Designing a minibinder against a NAC domain protein

The binder covers a mixed surface on NAC domain-containing protein 41-like from Rubiaceae: an aromatic-rich loop and strand near the start of the chain, a neighboring helix, and later helices bearing both greasy and charged side chains. All structures and binding effects here are computed estimates that no experiment has checked.

Target: MAHPRNSSGDGKQVLNLPFGYRFYPTNDQVIHYLKQKILGGELPADIIPTIDVYSHNPDQLPLDKFKYGVAGEWFFFTHRLAGDLPTTDGYWSPAGLPAEIGLDNRIIGFKQVVDFYWGHSPNGTKSNWTMYEYRLNPDQLDGKVDETTQAKVQNFVACRARNKDKFQPTATGGAIQERIGSLPTNELEFLSSAVMDGGANELAIMPDGKETAPLISAHRIL

Starting binder: GKSEEEKKEIILEFLRKFLKTFKKEHKEFEKEAKKNGFAAFFRFDFEEFLEDFLDMLEKIFEKLFQ

In silico complex, binder last:
């Protein structure tokens, strides 16, 4: 007999998002997500993995464990240690003071910028990687909580990892056009015919005589 | 031979056929997301849509033309 609490509520979910949709929460939404994770509450989707983020050079992060973000951005939960966090080839270092996150005239949490530097602290070279580290304000706990929950509030954080080079989409049109150019034309024509016959994917023509905004935008970019 | 412009036209025709299915999925996602409150966590981005579409085409090519 399986233990029901481990089969549905405790594991990572796999989402099948419609094309073009990405996980892109506001700061207060990140805090809400973190609060629900800490308290074991209901999440809209349990899709953020917990990893030991700050022990890795950023190019060694398991980015494939979070596939729902916009280009150049990934989310992780981690247990946080104070101060600079050295890695094999660099270190993660807090930048400035934490910013307060407000909702309905309350401070619900904090956001700390944590930059990665190549080399040895404090003389490293700033990389293109930043963590935006989110921490729940302990004031968000109503009533008594057990000692384990209290420790999580103090040391369990959400990280929005960002690579500045990949997060700048102004050159994306060229990359998309290059990918299109590499597709073999004859096979593409065959595939288009197979899809109409119910092959690898169901497609439909827009019948109202007007192109949708996505198709008009695709034509402009292509 | 076929040109870059011919490839673009074939892809656009394929995309037109795909968009009817996408329109239905988009409406269903928006309806469910409104009920469950998770729509605010997600954003639609057309360049990401094209990336997903191209990913799909490439996987289909790998299966059919190995």
């Amino acid at each position: 007999m399986a233990h029901p609490r481990n089969s549905s509520g405790d594991g990572k979910q796999v989402l099948n998002l419609p094309f073009g949709y990405r996980f892109y929460p506001t700061n207060d939404q990140v805090i809400h997500y973190l609060k629900q994770k800490i308290l074991g509450g209901e999440l809209p989707a349990d899709i953020i993995p917990t990893i030991d983020v700050y022990s890795h050079n950023p190019d060694q992060l398991p980015l494939d464990k979070f596939k729902y973000g916009v280009a150049g951005e990934w989310f992780f939960f981690t247990h946080r240690l104070a101060g600079d966090l050295p890695t094999t080839d660099g270190y993660w270092s807090p930048a400035g003071l934490p910013a307060e996150i407000g909702l309905d005239n309350r401070i619900i949490g904090f956001k700390q910028v944590v930059d990665f530097y190549w080399g040895h602290s404090p003389n490293g070279t700033k990389s293109n990687w930043t963590m935006y580290e989110y921490r729940l304000n302990p004031d968000q706990l109503d009533g008594k909580v057990d000692e384990t929950t209290q420790a999580k509030v103090q040391n369990f954080v959400a990280c929005r990892a960002r690579n500045k080079d990949k997060f700048q989409p102004t050159a994306t049109g060229g990359a998309i056009q290059e990918r299109i150019g590499s597709l073999p034309t004859n096979e593409l024509e065959f595939l288009s015919s197979a899809v109409m016959d119910g092959g690898a994917n169901e497609l439909a023509i827009m019948p109202d005589g007007k192109e949708t905004a996505p198709l008009i935008s695709a034509h402009r970019i292509l | 031979g076929k040109s870059e412009e011919e490839k673009k036209e074939i892809i656009l025709e394929f995309l037109r056929k795909f968009l009817k299915t996408f329109k239905k999925e988009h409406k269903e996602f928006e309806k469910e997301a409104k009920k469950n409150g998770f729509a605010a966590f997600f954003r639609f981005d057309f360049e990401e849509f094209l990336e997903d579409f191209l990913d799909m085409l490439e996987k289909i090519f790998e299966k059919l033309f190995q």

The binder has three helices, with a short strand before the third. Substitutions always refer to the binder. Each variant is built on and compared with the incumbent, the best design so far.

Problem: What do L15→F in helix 1 and F49→H and E51→A in helix 3 do?

Solution: The variant comes out far behind in the prediction, with no reliable placement. Binder L15 had no steady contact, but F49 lay against target F19 and E51 paired with target R179. Weakening a greasy contact and removing a charge pair could both contribute.

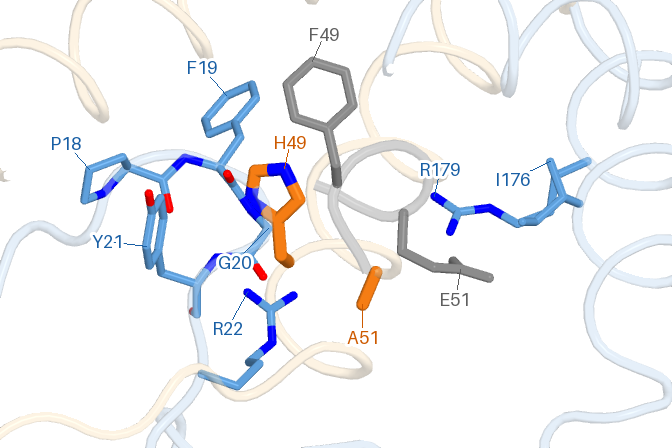
F49→H and E51→A, overlaid on the earlier pose near target F19 and R179, with old side chains gray, new ones orange and target residues blue. Each close-up shows one of several predicted models, with close polar atoms joined by dashes; the text counts only contacts that most of the models share.

Problem: How do E9→R in helix 1 and F44→L in the strand fare?

Solution: Predicted binding is stronger, making this the incumbent. Position 9 has no steady contact either way, and leucine keeps phenylalanine's contacts with target G20 and Y21, so a ring seems unnecessary there. The binder shifts, its F18 trading target F19 for V195. Neither substitution can be credited alone.

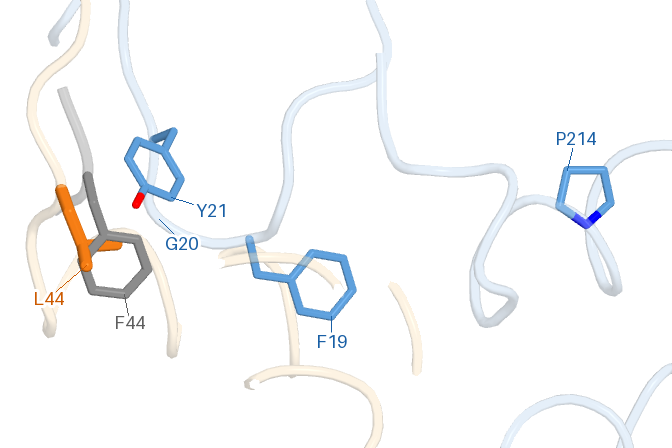
F44→L beside target G20 and Y21.

Problem: What follows from K8→N and E25→I in helix 1, with F49→I in helix 3?

Solution: This variant scores far below the incumbent in the prediction. Binder position 8 loses its hydrogen bond to target Q177, while I25 gains a fuller contact with target P18. Binder I49 still reaches target F19 and G20, but perhaps fits them less well than a flat ring.

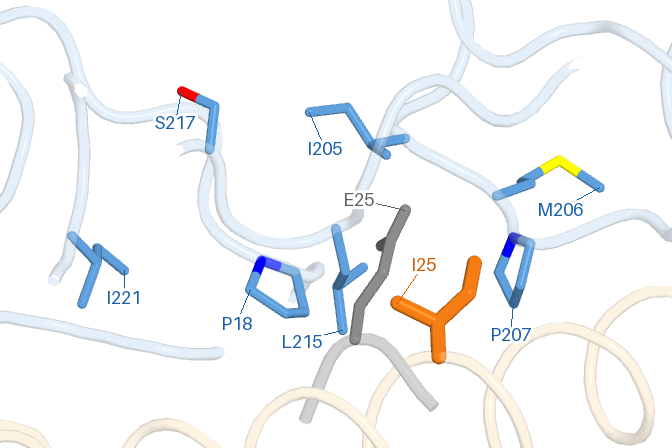
E25→I near target P18.

Problem: What about R43→Q in the strand and E58→V in helix 3?

Solution: Predicted binding is much weaker, and no dependable pose emerges. Binder R43 had shared backbone hydrogen bonds with target R22 and rested against target Y24; E58 had formed a salt bridge with target R179. Glutamine can make the same backbone bonds, so lost side-chain interactions are the likelier cost.

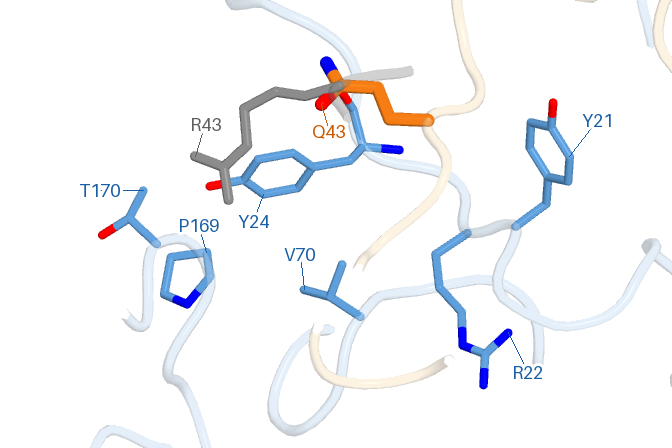
R43→Q near target R22 and Y24.

Problem: How do R16→K in helix 1 and A40→S in helix 2 compare?

Solution: They come out behind in the prediction. Position 16 has no steady contact before or after. Serine hydrogen-bonds to target Q29, which alanine only brushed, but binder K7 loses bonds to the backbone of target G181 and L183. That loss may outweigh the gain.

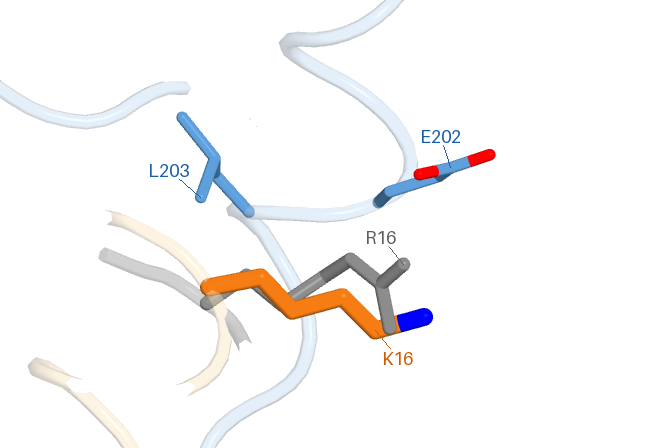
R16→K near target E202 and L203.

Problem: What happens with F22→W in helix 1 and F41→M in helix 2?

Solution: The pair comes out ahead in the prediction and becomes the incumbent. Tryptophan keeps target F19, adds P18, and hydrogen-bonds to the F19 backbone, which phenylalanine's ring cannot do. Flexible methionine retains target F23, Y24, Q29 and Y33 and adds P25. Either could help, as could the shift that brings binder K7 and K8 against target F190.

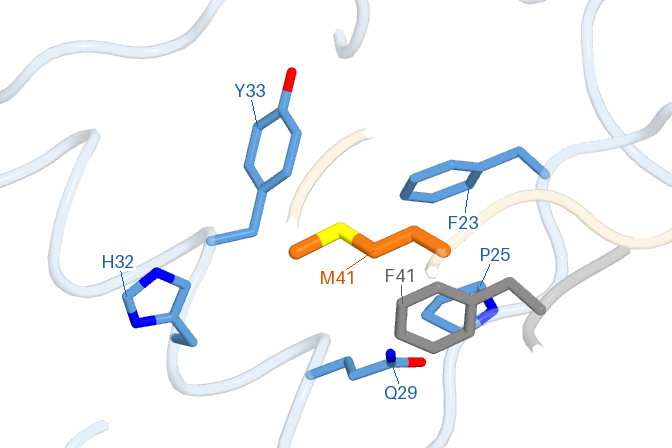
F41→M among target F23, P25, Q29 and Y33.

Problem: What is the effect of K8→E in helix 1 and F42→M in the strand?

Solution: Predicted binding is weaker. Binder K8 had touched target F190, S193 and A194 and paired with D197; glutamate, sharing that aspartate's charge, holds none of them. Binder M42 keeps target L17, R22 and F23 but loses target L15, suggesting it fills the hollow less completely.

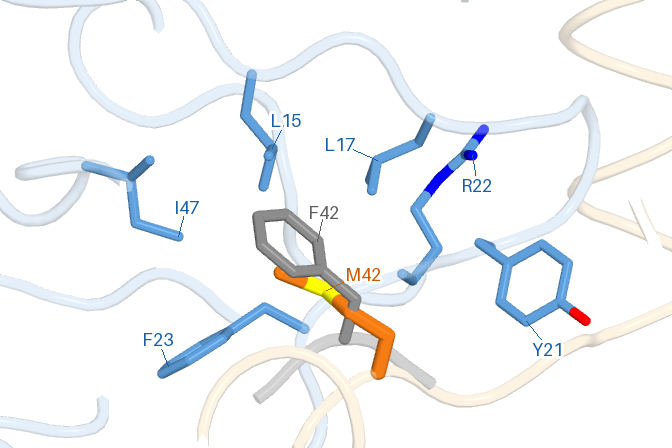
F42→M among target L15, L17, R22 and F23.

Problem: Where do F46→Y and F49→Q, both in helix 3, leave the design?

Solution: It falls far behind in the prediction. Position 46 has no steady contact with either ring. Binder Q49 touches target F19 and G20, but places a polar amide against a greasy ring. With histidine and isoleucine also appearing in poor variants, position 49 seems to prefer phenylalanine, though it never changes alone.

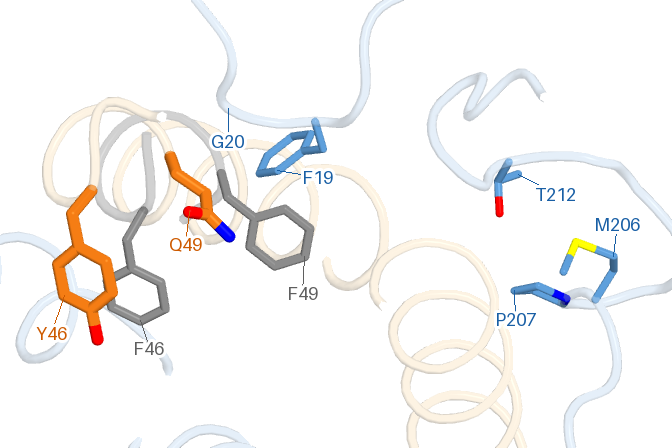
F49→Q and F46→Y, with target F19, G20 and M206.

Problem: How does the design respond to H26→N in helix 1 and F38→D in helix 2?

Solution: Much weaker binding is predicted. Position 26 gives up its hydrogen bond to target Y21 and only grazes P18. Binder F38 had nestled among target L15, Y33, P44, A45 and I47; aspartate keeps just P44 and bonds to target H32. A small charged group probably suits this greasy pocket poorly.

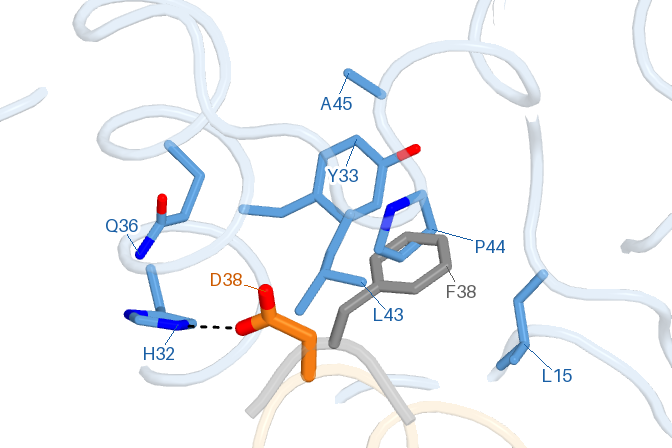
F38→D near target H32, Y33 and P44.

Problem: What do F29→I and K34→H, both in helix 1, change?

Solution: The variant scores below the incumbent in the prediction. Isoleucine holds target P18 and Y21 but loses L17, plausibly through shorter reach. Position 34 makes no steady contact either way, while binder K7 and K8 slip off target F190.

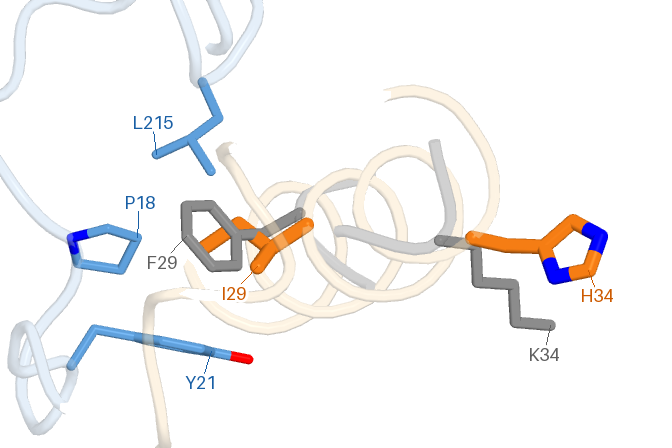
F29→I and K34→H, with target P18 and Y21.

Problem: What comes of E51→D and F53→Y in helix 3?

Solution: Predicted binding is about level, and the incumbent stays. Shortening binder E51 removes only glancing contacts with target I176 and R179, and either ring at 53 just skims target F19. Both positions seem peripheral in this pose.

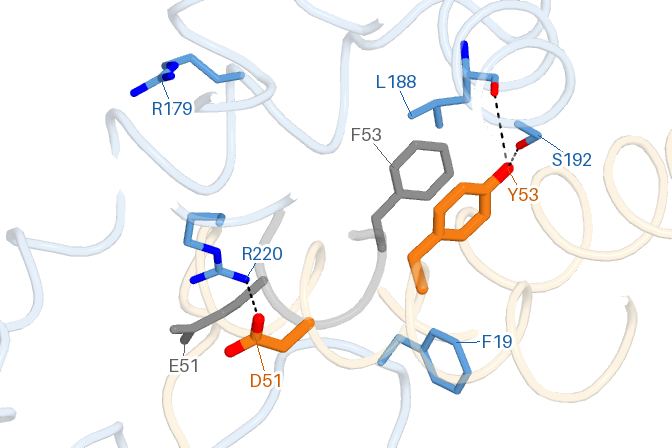
F53→Y and E51→D near target F19 and R179.

Problem: How do L12→N and L15→I in helix 1 perform?

Solution: The prediction is roughly a tie, so neither is kept. Position 12 leaves target A194 and L203 to touch E187 and hydrogen-bond with T185. Position 15 exchanges faint contacts with target L191 and L203 for T185, E187 and L188. These gains may offset binder K7 and K8 losing target F190.

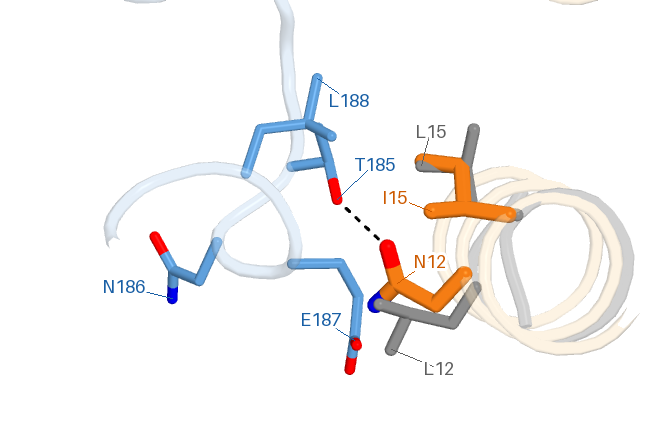
L12→N and L15→I beside target T185, E187 and L188.

Problem: What results from L12→E in helix 1, with F53→V and F61→R in helix 3?

Solution: The variant scores above the incumbent in the prediction and replaces it. Binder E12 leaves target A194 and L203, hydrogen-bonds to N186 and lies against F190. Compact V53 settles against target F19 and L191, where phenylalanine only skimmed F19. Binder R61 replaces contacts with target E187 and L191 with a salt bridge to E187. Better-matched polar partners and a snugger fit may share the credit.

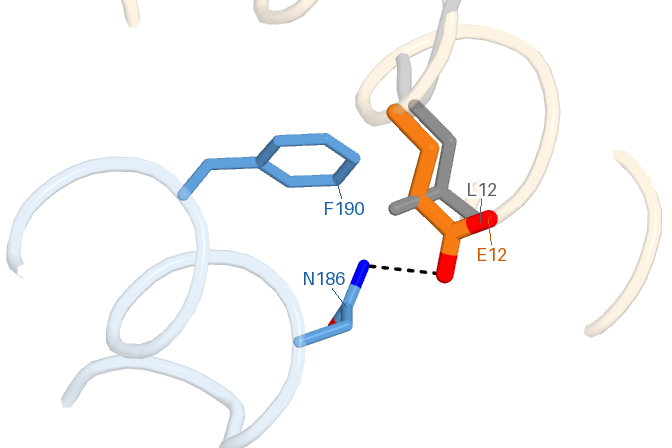
L12→E beside target N186 and F190.

Problem: What do I11→V in helix 1 and R43→P in the strand bring?

Solution: Predicted binding is far weaker, and the binder sits differently. Position 11 moves from target E187 to I180, L191 and S192. Position 43 loses its backbone pairing with target R22, its Y24 contact and its bond to the I205 backbone. Proline lacks both a backbone NH and arginine's reach, which probably undermines the strand.

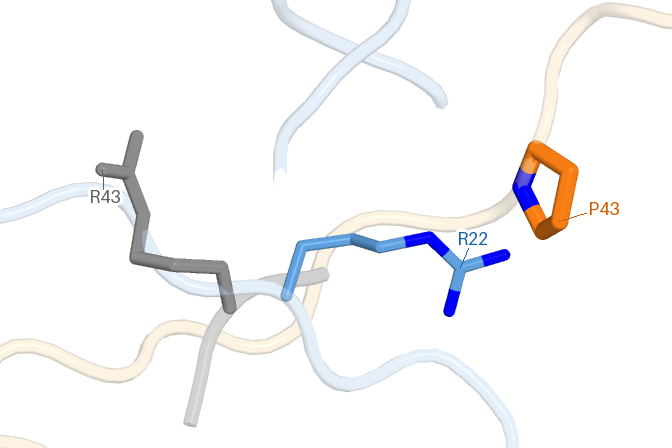
R43→P near target R22.

Problem: What if R43→P in the strand joins H26→A in helix 1 and D52→K in helix 3?

Solution: The variant lands far behind in the prediction, in another pose. Proline again loses the strand pairing, touching target G173 instead. Alanine cannot keep histidine's bonds to target Y21 and G198. Binder D52 had touched target F19, bonded to the G20 backbone and paired with R22; lysine keeps none of these and would likely repel that arginine.

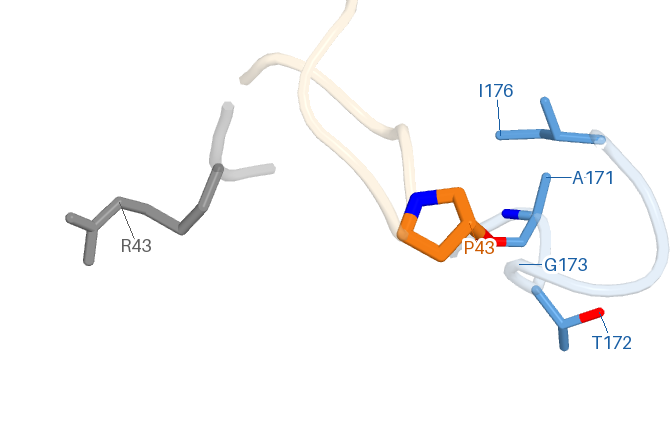
R43→P near target G173.

The best design carries E9→R, L12→E, F22→W, F41→M, F44→L, F53→V and F61→R. It comes out far ahead of the start in the prediction, with a confidently modeled interface.

Final binder: GKSEEEKKRIIEEFLRKFLKTWKKEHKEFEKEAKKNGFAAMFRLDFEEFLEDVLDMLEKIREKLFQ

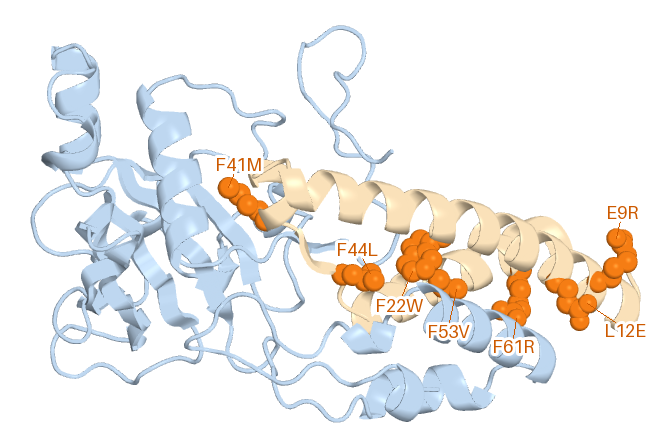
The final complex, with the target pale blue, the binder pale orange and substituted side chains as orange spheres.

The predictions favor a binder strand that pairs with the backbone of target G20, R22 and Y24, with arginine at binder position 43. Around target F19 they favor hydrophobic side chains: binder W22, F49 and a compact V53. Binder F29, F38 and F42 supply broad rings for the greasy patches around target L15, L17 and P44, while methionine serves at 41 and leucine at 44.

Polar positions appear to need matched partners: binder H26 for target Y21, D52 for target R22, E12 for target N186, R61 for target E187, and helix 3 acids for target R179. The predictions discourage proline in the strand, polar replacements at 38 or 49, smaller side chains at 26 or 29, and reversed charge at 52. Because substitutions always come in groups, each preference remains an inference.